# Nanobody mutations against an ACT domain-containing protein

The target is an ACT domain-containing protein from Candidatus Avacidaminococcus intestinavium, possibly just one domain of it. The site is a set of strands and adjoining loops, including the C-terminal tail.

Target sequence: MSDVLVVQASNEETLLPRLLRVLAQQGLKVKDLRMTISKDEQELELNIVLSTLCAEQAVRLLAKQVAVKNVVRTNRYWQDAI

Starting nanobody: QVQLVESGGGSVQAGGSLRLSCAASGYTSSIGKMAWFRQAPGKGDERVAVINIGDGSTNYADSVKGRFTISQDNAKNTVYLQMNSLKPEDTALYYCASRDKDSFSQKDVNWGQGTQVTVSS

Computed backbone of the complex, before any changes:
Amino acid sequence: MSDVLVVQASNEETLLPRLLRVLAQQGLKVKDLRMTISKDEQELELNIVLSTLCAEQAVRLLAKQVAVKNVVRTNRYWQDAI
Amino acid sequence: QVQLVESGGGSVQAGGSLRLSCAASGYTSSIGKMAWFRQAPGKGDERVAVINIGDGSTNYADSVKGRFTISQDNAKNTVYLQMNSLKPEDTALYYCASRDKDSFSQKDVNWGQGTQVTVSS
């Protein structure tokens, strides 16, 4: 059983390393990760598949990171690879 | 906005067949791909079959290849999942999804509520 985190953020080069650090500090193991950047390159979306369930506090810690606009926890996810 | 409604679920004995339907309504001209997913108790979601609405190409999970077929009726904005040679392992909530043309965001994915399929031995 696993959670998917959908993170919407401004496109900032330090964001991904910072988010990965938070996940590691929370003991959350990443099973799959996809990053999508908007056409104007100003926004990004991360789709993070975790191997375990994610506590609400971890979601709030991610949401507080600079550049993060929204974090949604869901169990429904469609990865469309090109 | 797209709404998706599944139908055709039910109970069947192993070896049997069922056909699921997913009717799309609303802004259906935006749809690029449609898919069937399933969620079995205590398991993660599995993408079972995908169809590209434009060119009709299909893709299947290895667990269902040769037994399941996804198809479309363009005039009715409906996709089908023909499920043959059903096994108890196929017992799951089956739900459909649509993805808009040229979309890379999860916000452009629409989900149906699902239809239950139960396969007894």

Numbering runs sequentially along each chain, without an antibody scheme. All structures and outcomes here are computed, and none has been measured.

At the start, the binder's CDR1, CDR3 and framework surround W78 in the target's tail, while CDR3 also reaches the strands.

## Trial 1: F104N

The binder's F104, in CDR3, rests against target T36. If F104N is tested, it should come out level with the starting design. Asparagine only grazes target T36 and E45, which suggests the aromatic ring contributes little. F104 stays.

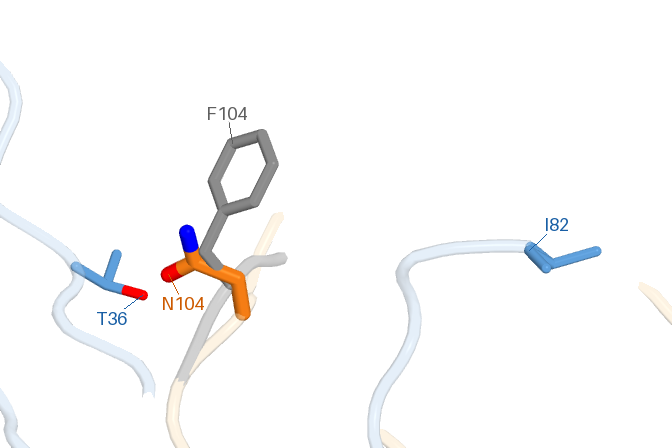
F104N near target T36 and I82, with the old side chain gray, the new one orange and target residues blue. Here and below, any dashes link polar atoms that lie close in one sampled model; some don't hold up in repeat predictions, and the text doesn't count them.

## Trial 2: F104R

F104R replaces the same ring beside target T36 with a long, positively charged side chain. Binding is expected to stay level with the starting design. Arginine brushes target T36, E45 and D80 without forming a salt bridge to either acid, and is not kept.

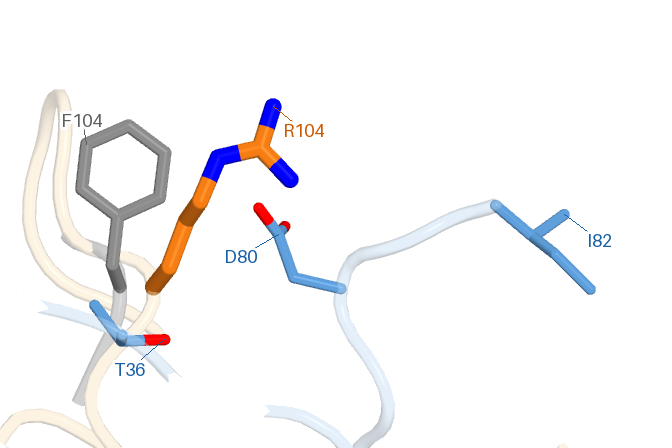
F104R with target T36, D80 and I82.

## Trial 3: Q106P

The binder's Q106, in CDR3, lies against target V6, N47 and Y77. Its backbone hydrogen-bonds to target E45, and it also bonds to the W78 backbone. Q106P is likely detrimental to binding. The model cannot place this variant reliably. Proline lacks an amide hydrogen and restricts the backbone, which may disrupt those bonds.

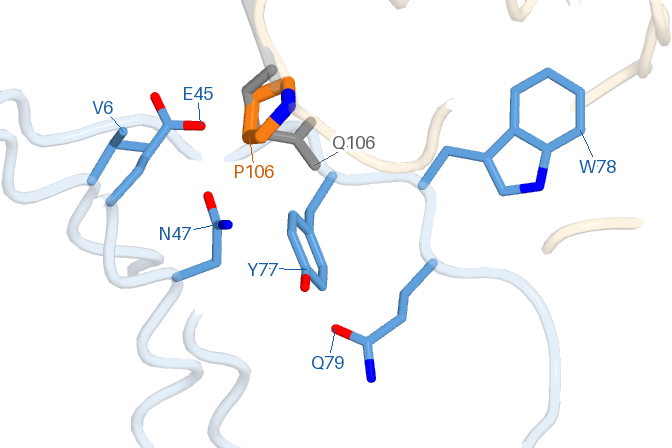
Q106P with target V6, E45, N47, Y77, W78 and Q79.

## Trial 4: Q106V

Q106V puts a short, branched hydrocarbon in place of the glutamine between target V6 and Y77. Predicted binding goes down, and no dependable pose emerges. Valine may be too short to fill the space glutamine occupies, so Q106 stays.

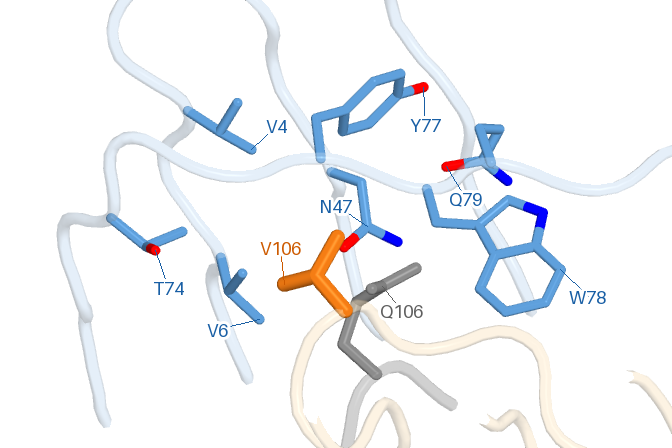
Q106V with target V4, V6, N47, T74, Y77, W78 and Q79.

## Trial 5: A35I

The binder's A35, in CDR1, touches target W78 with its methyl group. If A35I is tested, it should fall behind the starting design. The complex is left uncertain, plausibly because isoleucine takes up room the tryptophan needs. A35 stays.

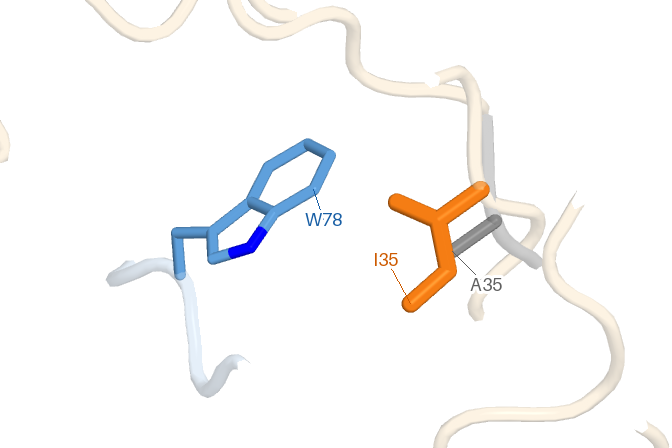
A35I with target W78.

## Trial 6: R99W

The binder's R99, in CDR3, hydrogen-bonds to the backbone of target W78 and leans against W78 and D80. With R99W, binding is expected to decrease, and the model finds no convincing arrangement. A rigid indole probably cannot reproduce arginine's reach to the backbone or its positive charge near D80. R99 stays.

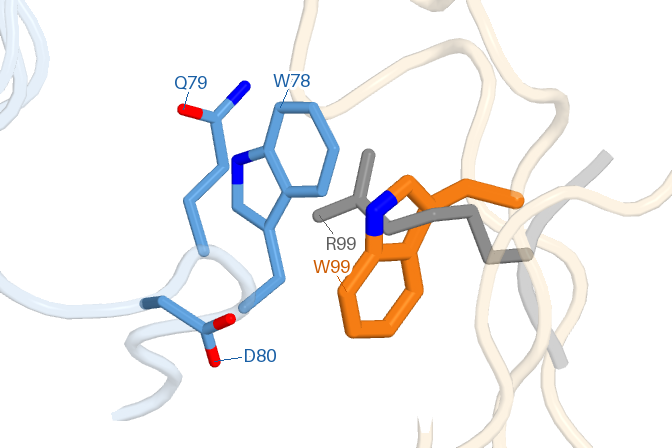
R99W with target W78, Q79 and D80.

## Trial 7: A35G

A35G removes the binder methyl group that meets target W78. The mutation is likely neutral for binding. Glycine hardly reaches the ring, and binder V50 gains contact with W78 while binder R47 loses it. The pocket seems to absorb a small gap more easily than extra bulk. Alanine is retained.

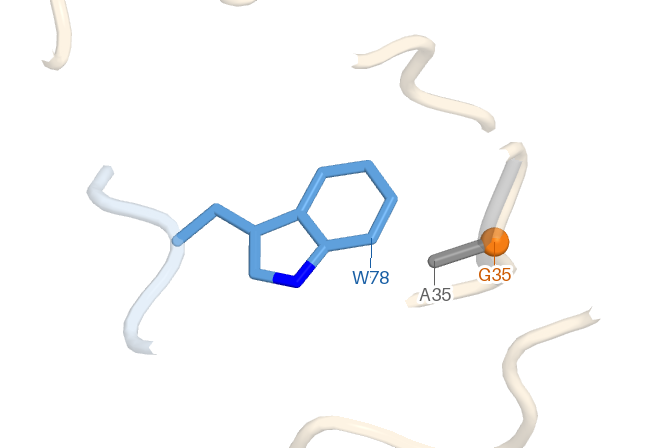
A35G with target W78, with the old binder laid onto the new pose.

## Trial 8: S98G

The binder's S98, in CDR3, only skims target W78. With S98G, predicted binding stays put. Glycine is equally marginal, suggesting that the serine side chain matters little. Binder S105 gains a hydrogen bond to target Q8, but the mutation is not carried forward.

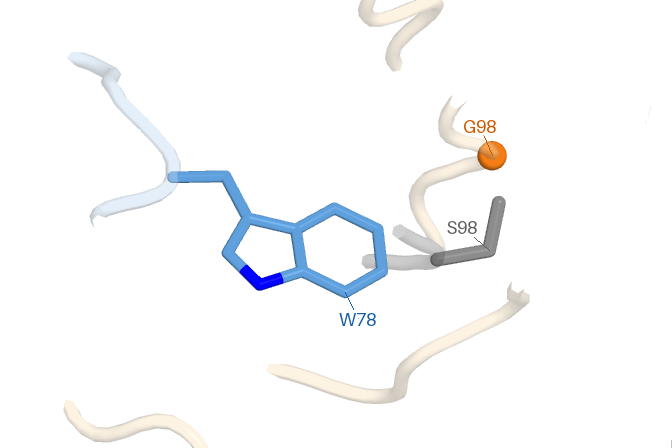
S98G with target W78.

## Trial 9: S98L

S98L enlarges the same serine at the fringe of target W78. If tested, it should finish about even with the starting design. Leucine gets no better hold on the ring, so this position probably lies outside the pocket. Binder D102 gains a salt bridge with target K39 and binder K107 settles against target Q8, with no net predicted benefit. S98 stays.

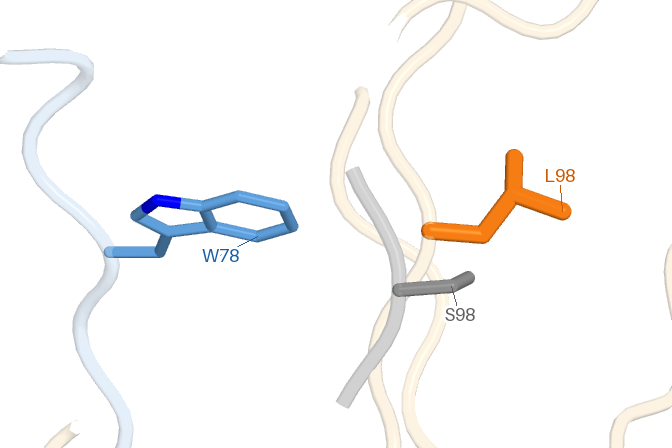
S98L with target W78.

## Trial 10: K107L

The binder's K107, in CDR3, makes only glancing contact with target Q8. With K107L, binding is expected to increase over the starting design. Leucine lies against target V6, Q8 and V72, and the two valines probably suit a hydrocarbon better than a charged lysine.

Nearby, binder S105 hydrogen-bonds to target Q8 and binder Q106 gains side-by-side contact with W78, while binder R99 loses its contact with D80. This variant becomes the best design so far.

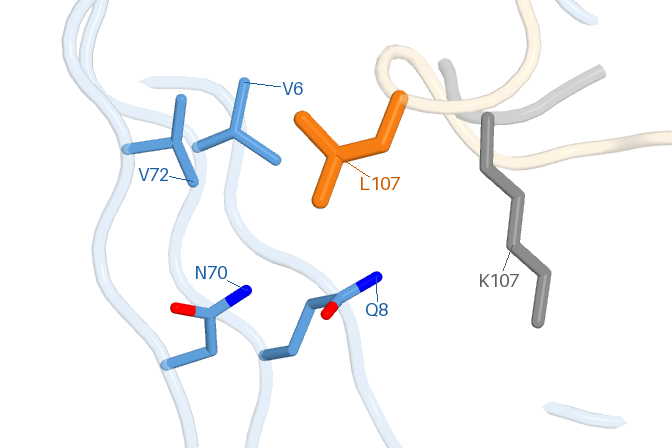
K107L with target V6, Q8, N70 and V72.

## Trial 11: S103D

The binder's S103, in CDR3, has no lasting contact with the target. Relative to the best design so far, S103D is likely neutral for binding. Aspartate also stays clear of the target, so its charge presumably finds no partner. It is not kept.

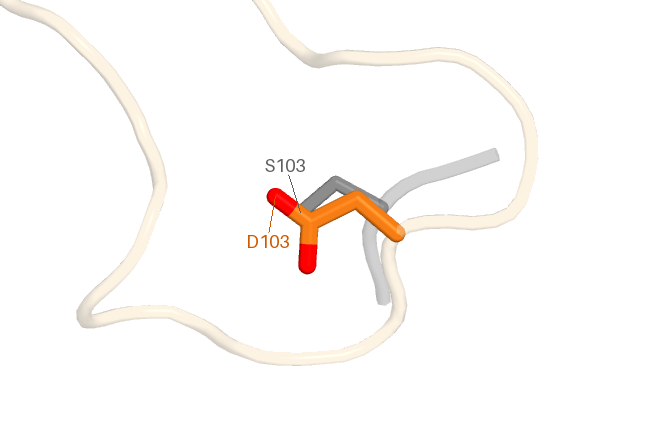
S103D, with no target residue close enough to draw.

## Trial 12: V50I

The binder's V50, in CDR2, sits at the very edge of target W78. With V50I, predicted binding holds steady against the best design so far. The longer isoleucine reaches the ring, but binder R47 loses its contact there, and the two changes may cancel. V50 stays.

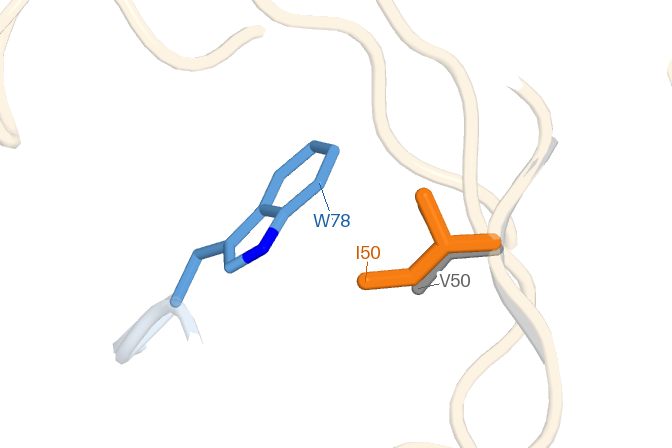
V50I with target W78.

## Trial 13: F104Q

In the best design so far, binder F104 touches target T36 and S38. If F104Q is tested, it should come out level with that design. Glutamine keeps only the T36 contact. As with asparagine and arginine, losing the ring appears to cost little, but F104 remains.

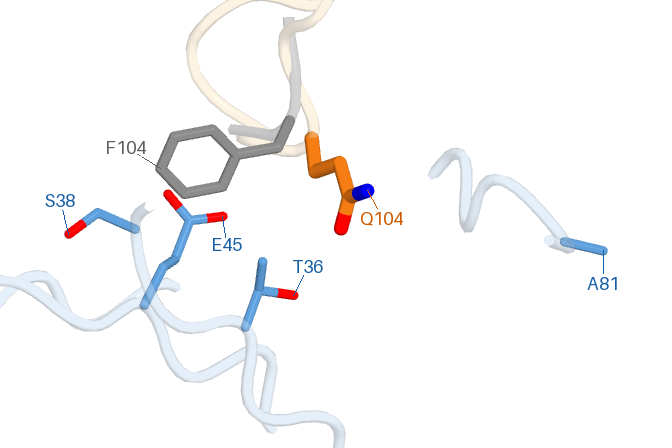
F104Q with target T36, S38, E45 and A81.

## Trial 14: A97V

The binder's A97, in CDR3, sits against target W78. With A97V, binding is expected to drop below the best design so far. No trustworthy pose results. As at binder position 35, a branched side chain probably crowds the tryptophan, so alanine stays.

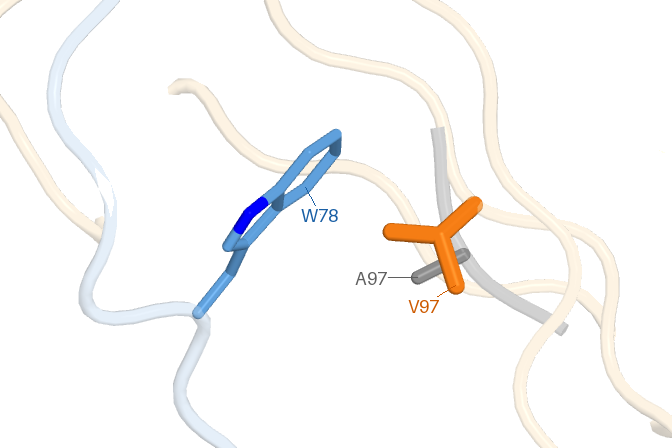
A97V with target W78.

## Trial 15: Q106I

Binder Q106 now contacts target V6, N47, Y77 and W78, with hydrogen bonds to E45 and the W78 backbone. Relative to the best design so far, Q106I is likely highly beneficial for binding. Isoleucine keeps those contacts, adds target Q79, retains the backbone bond to E45 and pairs backbone to backbone with W78.

The wider interface shifts too. Binder F37 meets target M1, binder D45 forms a backbone-to-backbone bond with M1, and binder V50 closes on W78. Binder L107 loses its contact with Q8, W111 its contact with W78, and G112 its bond to R76.

Isoleucine plausibly fills a largely nonpolar space better than the shorter valine, while keeping the amide hydrogen that proline lacks. However, both were tried before K107L, so the different neighbor may also matter. Q106I joins the best design so far.

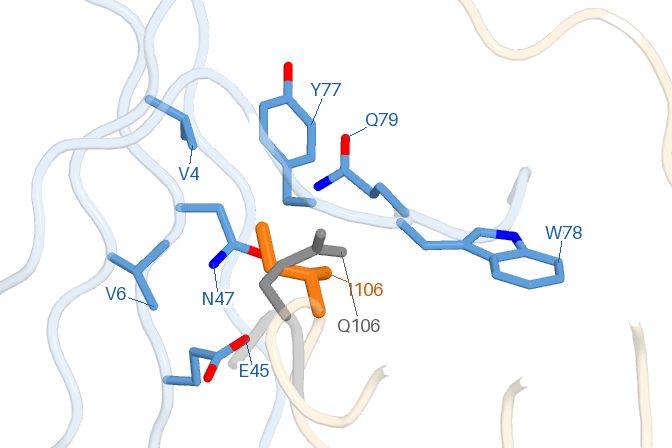
Q106I with target V4, V6, E45, N47, Y77, W78 and Q79.

## Trial 16: S105L

The binder's S105, in CDR3, hydrogen-bonds to target Q8 and E45. With S105L, predicted binding falls sharply from the best design so far, and the model cannot settle on a complex. Leucine has no hydroxyl to make those bonds and probably forces nonpolar bulk against polar partners. S105 stays.

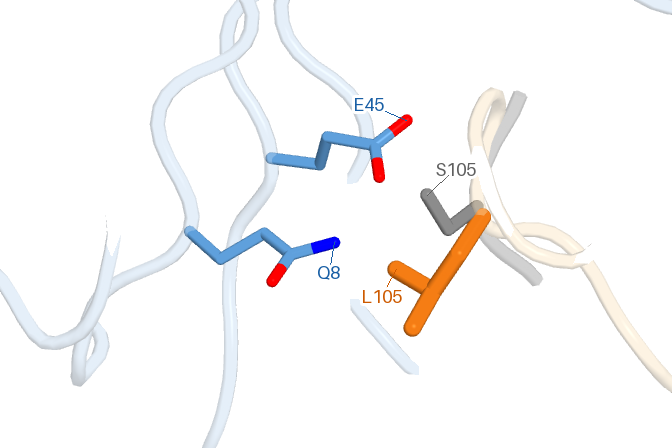
S105L with target Q8 and E45.

## The resulting design

The best design overall carries K107L and Q106I. It is predicted to bind far better than the start, with a confidently modelled interface.

Final nanobody: QVQLVESGGGSVQAGGSLRLSCAASGYTSSIGKMAWFRQAPGKGDERVAVINIGDGSTNYADSVKGRFTISQDNAKNTVYLQMNSLKPEDTALYYCASRDKDSFSILDVNWGQGTQVTVSS

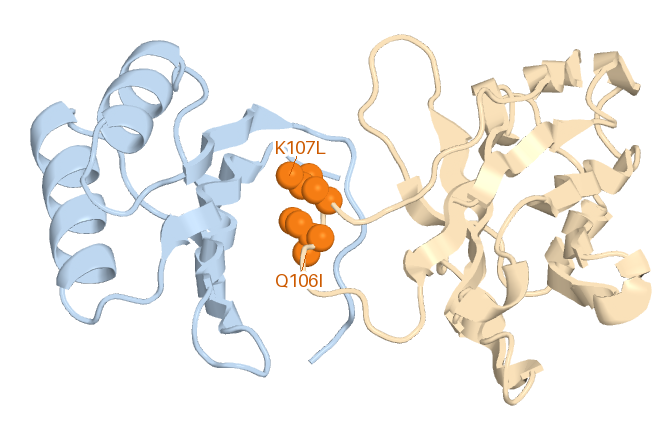
The whole final complex, with the target pale blue, the binder pale orange and side chains that differ from the start as orange spheres.

## What this target wants

The predictions favor a close-fitting pocket for target W78, lined by binder K33, A35, F37, R47, V50, A97, R99, I106 and V109. Positions 35 and 97 should stay small, and arginine is preferred to tryptophan at 99. Around the pocket, binder K33 pairs with target D80, and binder D45, Y95 and W111 meet target R76, though these binder positions are untested.

Along the strands, the predictions favor a polar residue followed by two nonpolar ones: serine at binder 105 for target Q8 and E45, isoleucine at 106 between V6 and the tail, and leucine at 107 over V6 and V72. Leucine at 105 and proline at 106 are best avoided, and valine at 106 should not be assumed to stand in for isoleucine. The mutations tried at binder 50, 98, 103 and 104 make little predicted difference.